Designing a nanobody against a Roadblock/LC7 domain protein

The target, a Roadblock/LC7 domain-containing protein from Streptomycetaceae: MDANSFTPEALGLLLANFVGLTNGVEDAVFASLDGLPLASTEADEEKRGHWAALTTSIFHTANRLGPLRGIDEPGRQVIVELGDDSLVMIMSAGEGLPPWHITAGTANVTGCVLGVATSSSADHGVVAFAAQQFVQSISQHLIVPARAKS

The starting binder, a 126-residue nanobody: EVQLQASGGGLVQAGGSLRLSCAASGRISDNSAMAWFRQAPGKEREFVTAIIWKIGYTSYTDSVKGRFTISRDNAKNTVYLEMNSLKPEDTAVYYCATIRPTLSPSSSGGFDVDYWGQGTQVTVSS

This is the structural model for those sequences.
Amino acid sequence: MDANSFTPEALGLLLANFVGLTNGVEDAVFASLDGLPLASTEADEEKRGHWAALTTSIFHTANRLGPLRGIDEPGRQVIVELGDDSLVMIMSAGEGLPPWHITAGTANVTGCVLGVATSSSADHGVVAFAAQQFVQSISQHLIVPARAKS
Amino acid sequence: EVQLQASGGGLVQAGGSLRLSCAASGRISDNSAMAWFRQAPGKEREFVTAIIWKIGYTSYTDSVKGRFTISRDNAKNTVYLEMNSLKPEDTAVYYCATIRPTLSPSSSGGFDVDYWGQGTQVTVSS
Repeated sequence: MDANSFTPEALGLLLANFVGLTNGVEDAVFASLDGLPLASTEADEEKRGHWAALTTSIFHTANRLGPLRGIDEPGRQVIVELGDDSLVMIMSAGEGLPPWHITAGTANVTGCVLGVATSSSADHGVVAFAAQQFVQSISQHLIVPARAKS
Repeated sequence: EVQLQASGGGLVQAGGSLRLSCAASGRISDNSAMAWFRQAPGKEREFVTAIIWKIGYTSYTDSVKGRFTISRDNAKNTVYLEMNSLKPEDTAVYYCATIRPTLSPSSSGGFDVDYWGQGTQVTVSS
């Protein structure tokens, strides 16, 4: 049975599994660096797009900090503490691929980010470690088909 | 080891509804999902929907979104597939399965299937 070796549904289910198994994690989004939502546990469709766009914008902006300190490597992680003490954690999810491309249908995806929203009581270190393991498990297999335009 | 018993198939006119059931004997792992696949005549078996057993997260293939609903009853160790607004293209043998989602190549199009149930025929007449 070889209809699809990789599907958006499988990535979504993997992401949901990560959320369900990681204490303190409430939602997650997996997005291309161009801001396309590739997978999300957020139930509200409009919010899924906003999460993807905001997550990638924050990640890009944060990566402009390293050169100011003479560091050429992109940043690994951004942590935003919200007003209720919950966290949004953002990390690169394409680090294990060649730097040029992950193809997603009609758009070239040059990398991905994982955004994770936590409860206010979440253990940052536990979440960061689990998120890093999740990213590592998918990064050598990250080929995400995009919806084809017809 | 888990055995899966699918039931509830039948013949229905387009626009109609059916409810499929899949009862599991044995323990379903916390990191497993229950899924429905279907196989139309002359086609490969395809993913329809899944539910992550532990947290109830659901996923659907695009062609059934808004028409099909997967649910679970933990007390009965059973998942259901409510199929509404049925179309002739939904005609297939429907299989329930326990799966572990994966991005690695697998025999089920991106899923590692732990156990398959017997199929149940759904026929939608036009």

The site centers on the target's helix running from E9 to L21, flanked by the N-terminal loop, a strand bearing S40, and a later helix bearing H141. At the start, the binder's CDR2, CDR3 and framework residue F47 converge on target L13. Residues are numbered sequentially along each chain, with no antibody scheme.

All structures and binding effects here are computed predictions, not measurements. Each candidate is built on the best design so far, the incumbent, and compared with it.

1. Carrying K54R in CDR2 and G109N in CDR3, the binder is predicted to interact more weakly than the incumbent. K54 grazed target G20 and L21, while G109 formed a backbone hydrogen bond with target N4. The candidate has no reliable modelled placement, so its new contacts are unknown and either replacement could be responsible.

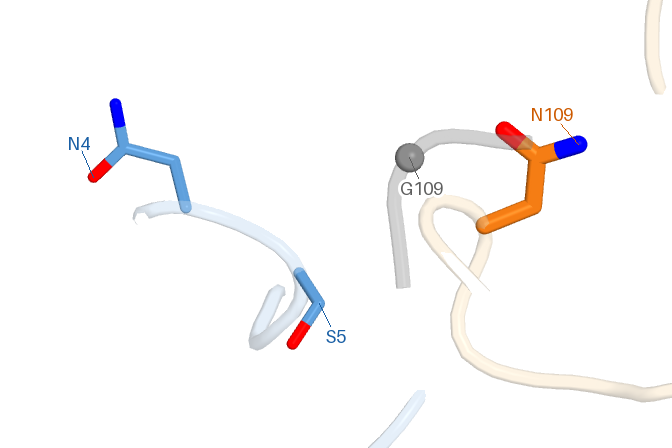
G109N beside target N4 and S5, with the old side chain in gray, the new one in orange and target residues in blue. Here and below, any dashes link polar atoms that lie close in one sampled model; only those that persist from model to model count as bonds in the text.

2. Y57E in CDR2 with P101T, T102S and P105F in CDR3: predicted binding deteriorates. Y57 lay against target G12, L13, A16 and T41 and hydrogen-bonded to the S40 backbone. P101 covered target L13 and L14, while T102 and P105 were peripheral. No dependable pose emerges, plausibly because charged or polar groups now face a greasy surface.

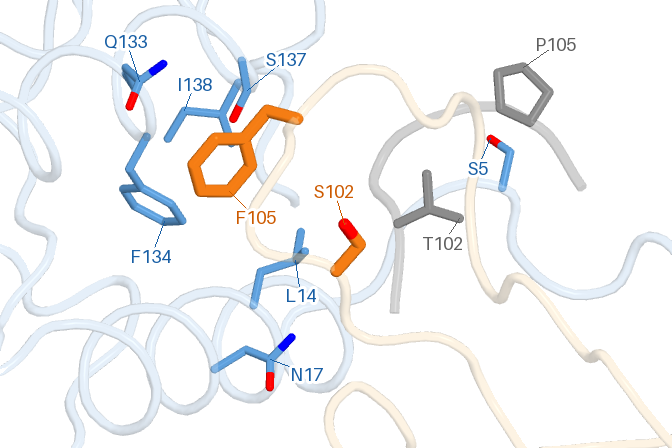
P105F and T102S laid onto the earlier pose, near target S5, L14 and F134.

3. I55S in CDR2 and F111Y in CDR3 leave the nanobody a weaker binder in the prediction. I55 rested on target A16 and G20, and F111 on A10 and L13. Both contacts become more polar, and the model cannot place the binder with confidence. The two effects cannot be separated.

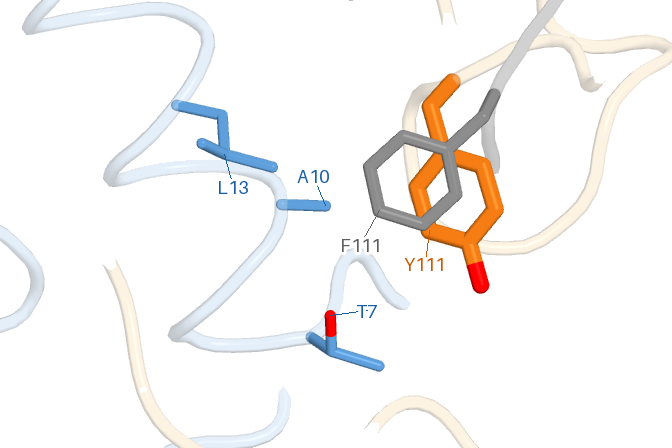
F111Y near target T7, A10 and L13.

4. Should the binder carry N31D in CDR1 along with Y57D, P101T and T102A, its affinity is expected to fall sharply. N31 only brushed target N17 and L21. As in candidate 2, the binder loses both Y57 and P101, and its pose becomes uncertain. That repetition suggests, without proving, that the patch around target L13 needs nonpolar cover.

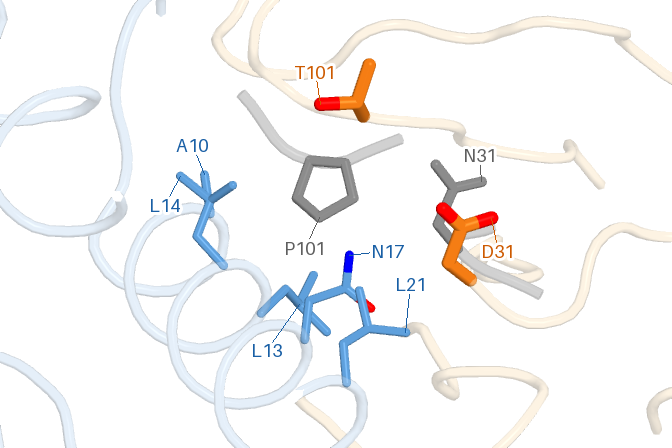
P101T and N31D laid onto the earlier pose, near target L13, L14, N17 and L21.

5. With S107I applied in CDR3, predicted binding is roughly maintained. The serine just reached target M1, and the isoleucine makes no consistent contact. A greasier side chain presumably offers little where it has nothing to rest against. The starting design remains the incumbent.

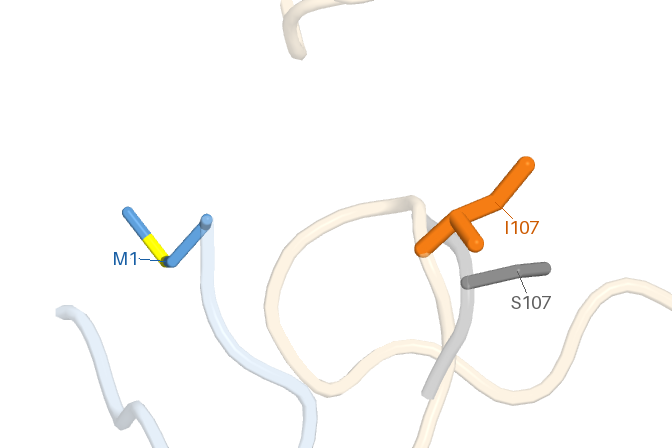
S107I near target M1.

6. Carrying P105I and F111P in CDR3, the binder forms a weaker predicted interaction. P105 only skimmed target S5, whereas F111 covered A10 and L13. Proline at 111 removes an aromatic ring and a backbone NH, and moving a proline may also reshape the loop. With no trustworthy pose, these remain guesses.

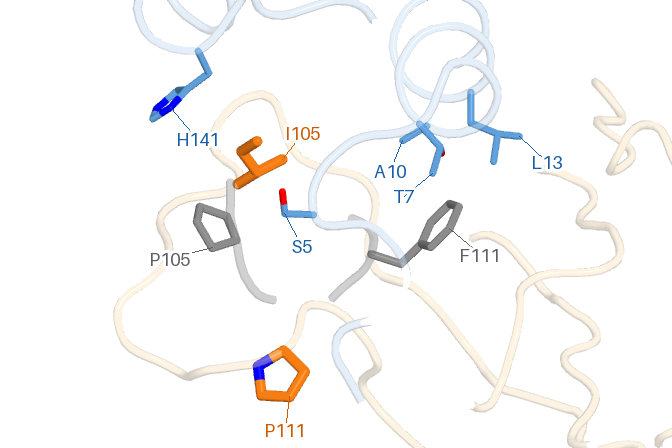
P105I and F111P laid onto the earlier pose, near target S5, A10 and L13.

7. Y57F with L103I in CDR3: modelled binding declines. Phenylalanine keeps the ring but lacks the hydroxyl, the likely partner of the target's S40 backbone. L103 lightly touched target F6, L14, I138 and H141, and isoleucine branches closer to the main chain. Both replacements are conservative, yet the binder finds no convincing placement, and neither can be singled out.

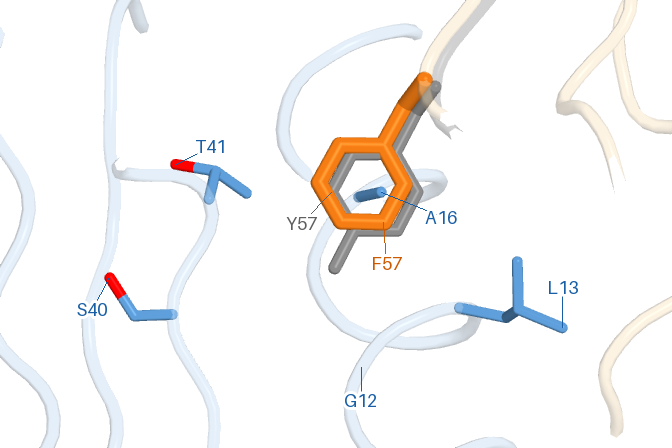
Y57F among target G12, L13, A16, S40 and T41.

8. T102S and G110Y, both in CDR3, leave an about equally good binder in the prediction. Position 102 still grazes target L14. Where glycine made only slight contact, Y110 lies against target S5, F6 and A10 and hydrogen-bonds to the F6 backbone. The pose shifts, with binder L103 engaging target H141 and F111 leaving A10. Gains and losses may cancel, and the incumbent stays.

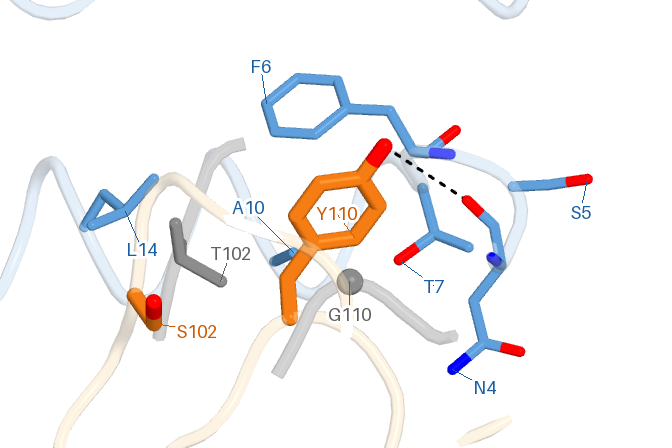
G110Y and T102S near target S5, F6, A10 and L14.

9. Should the binder carry P101L, its affinity is expected to rise. Leucine keeps proline's contacts with target L13 and L14 and extends to N17. Elsewhere, binder I52 gains A16 and N17, F111 gains E9, and D62 no longer sits near the like-charged E9, although Y57 loses G12 and S59 loses its firm contact with L13. A longer nonpolar side chain seems to fit this helix face better, and as the only replacement it earns the credit. This candidate becomes the incumbent.

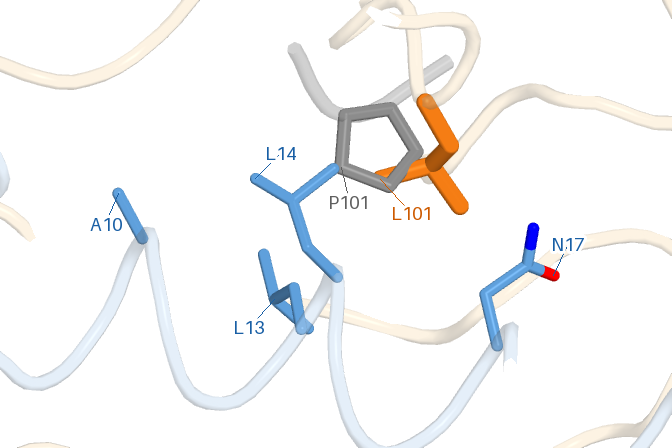
P101L against target A10, L13, L14 and N17.

10. With I52T and I55N applied in CDR2, and S104G and V113I in CDR3, predicted binding is enhanced. T52 gives up isoleucine's close contact with target A16 and N17, only brushing L13 and A16. N55 hydrogen-bonds to the A16 backbone and rests against G20, where small side chains probably leave the main chain accessible. The backbone hydrogen bond from position 104 moves from target H141 to Q140, and I113 grazes A3. Binder L103 also gains F134, and S108 bonds to H141. All four replacements carry forward, with the credit shared.

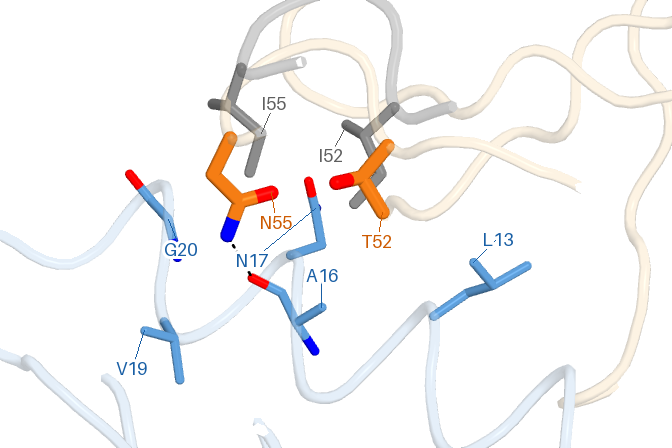
I52T and I55N along target L13, A16, N17 and G20.

11. Carrying T52I, W53L, L101P and I113Y, the binder is predicted to interact far more weakly than the incumbent. W53 had no stable contact, and T52 and I113 had only light ones, but L101 spanned target L13, L14 and N17. No reliable pose remains. Undoing the gain of candidate 9 is a likely contributor, though the other replacements may matter too.

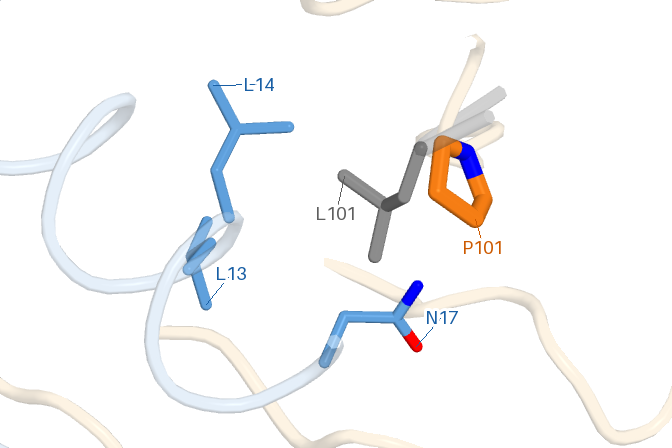
L101P beside target L13, L14 and N17.

12. S32T in CDR1 with T52L: predicted binding deteriorates. Position 32 makes no consistent contact as either residue. L52 presses against target A16 and N17 more closely than threonine did, but binder N55 loses both its hydrogen bond to A16 and its contact with G20. The larger side chain may keep its neighbor from settling onto the helix.

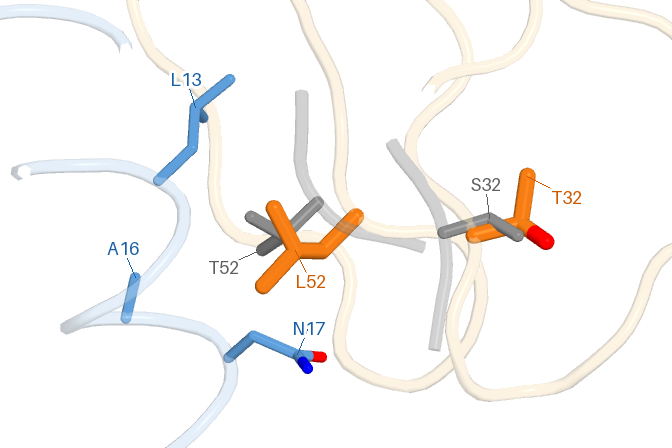
T52L and S32T, with target L13, A16 and N17.

13. S59Q in CDR2 leaves a weaker binder, according to the model. Serine only brushed target E9 and L13, while glutamine sits firmly against L13. Binder Y57 trades L13 for T41, and although S107 gains H141, L103 loses F134 and G104 loses its bond to Q140. The longer side chain apparently competes for a crowded spot and unsettles distant contacts.

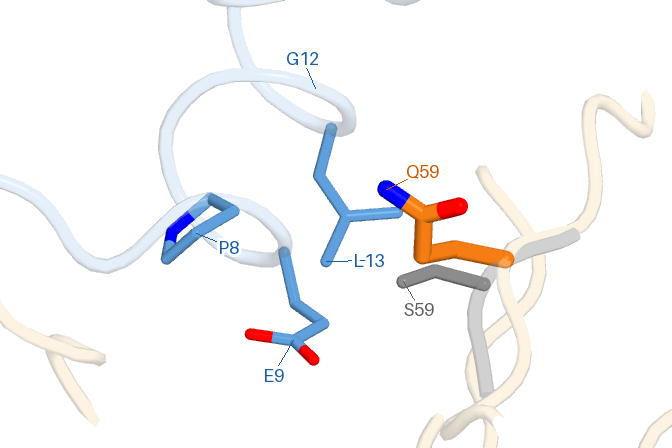
Close-up of S59Q near target E9, G12 and L13.

14. Should the binder carry T52I, N55I, L101P and G104F, its affinity is expected to drop steeply. The first three restore starting residues, giving up the N55 bond to target A16 and the reach of L101 to N17. The fourth puts a bulky ring where glycine's backbone bonded to target Q140, which might strain the loop. The pose is too uncertain to apportion the loss.

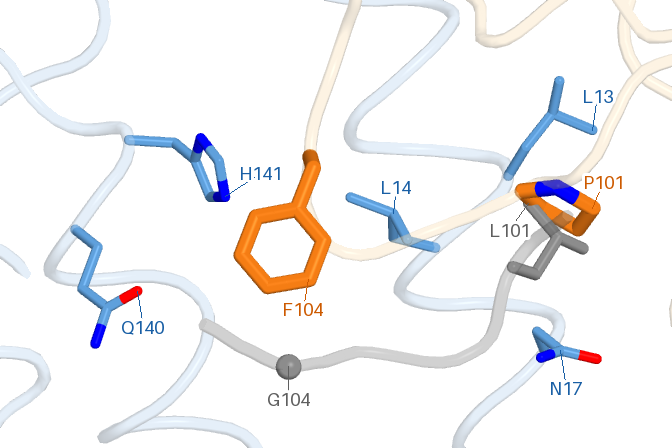
L101P and G104F, with target L13, L14, N17, Q140 and H141.

15. With G109R and F111Y applied, predicted binding is enhanced. G109 was hydrogen-bonded to target H141, whereas R109 lies against N4 and pairs with it backbone to backbone. Y111 keeps A10 but loses phenylalanine's contacts with A3, E9 and L13. Binder K54 shifts from L21 to G20, N31 loses a hydrogen bond to N17, and D62 returns near E9. These contacts do not clearly explain the gain. F111Y also appeared in the weaker candidate 3, so its effect may depend on context, or its partners may decide the outcome. Both replacements are kept.

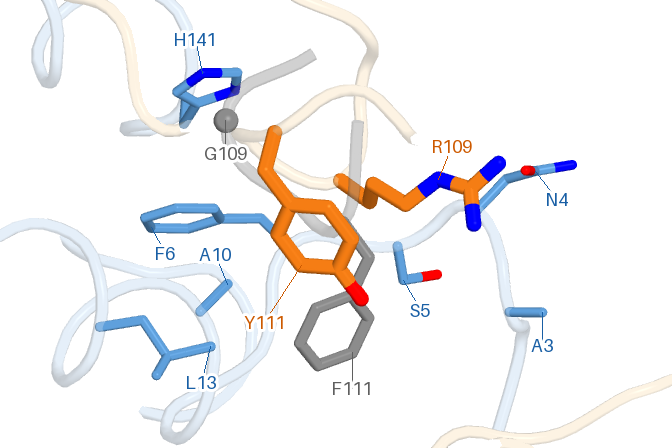
F111Y and G109R near target A3, N4, A10, L13 and H141.

Candidate 15 is the best design overall, carrying I52T, I55N, P101L, S104G, G109R, F111Y and V113I. It is predicted to bind far better than the start, with a confidently modelled interface.

The final sequence: EVQLQASGGGLVQAGGSLRLSCAASGRISDNSAMAWFRQAPGKEREFVTAITWKNGYTSYTDSVKGRFTISRDNAKNTVYLEMNSLKPEDTAVYYCATIRLTLGPSSSRGYDIDYWGQGTQVTVSS

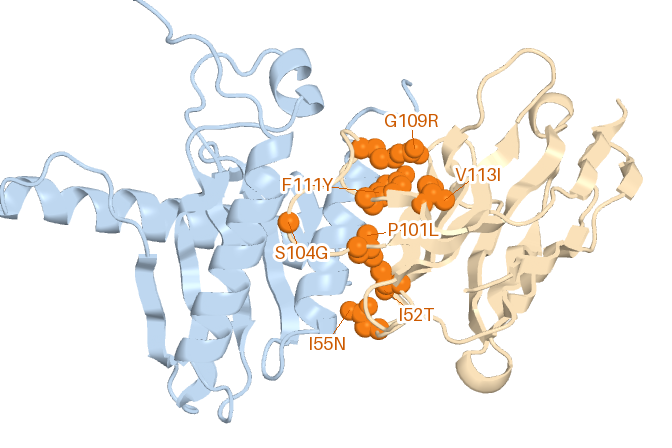
The final complex, with the target in pale blue, the binder in pale orange and side chains that differ from the start as orange spheres.

The predictions favor nonpolar cover over the target's first helix. Leucine at binder position 101, spanning L13, L14 and N17, has the clearest support. Tyrosine at 57 covers G12, L13 and A16, and every candidate that replaced it fared worse, though none did so in isolation. An aromatic ring at 111 covers A10.

Around that core, they favor compact residues at binder positions 52 and 59, and an asparagine at 55 that can reach the target's A16 backbone. CDR3 holds the flanks, with L103 against target F134 and S137, S106 bonded to H141, and S108 and R109 bonded to the N-terminal backbone. G104 and R109 come from favorable combinations, so their individual value is uncertain.

The predictions discourage acidic residues at 57, a return to proline at 101, and added bulk at 52 or 59, where a closer local contact comes with losses elsewhere along the interface.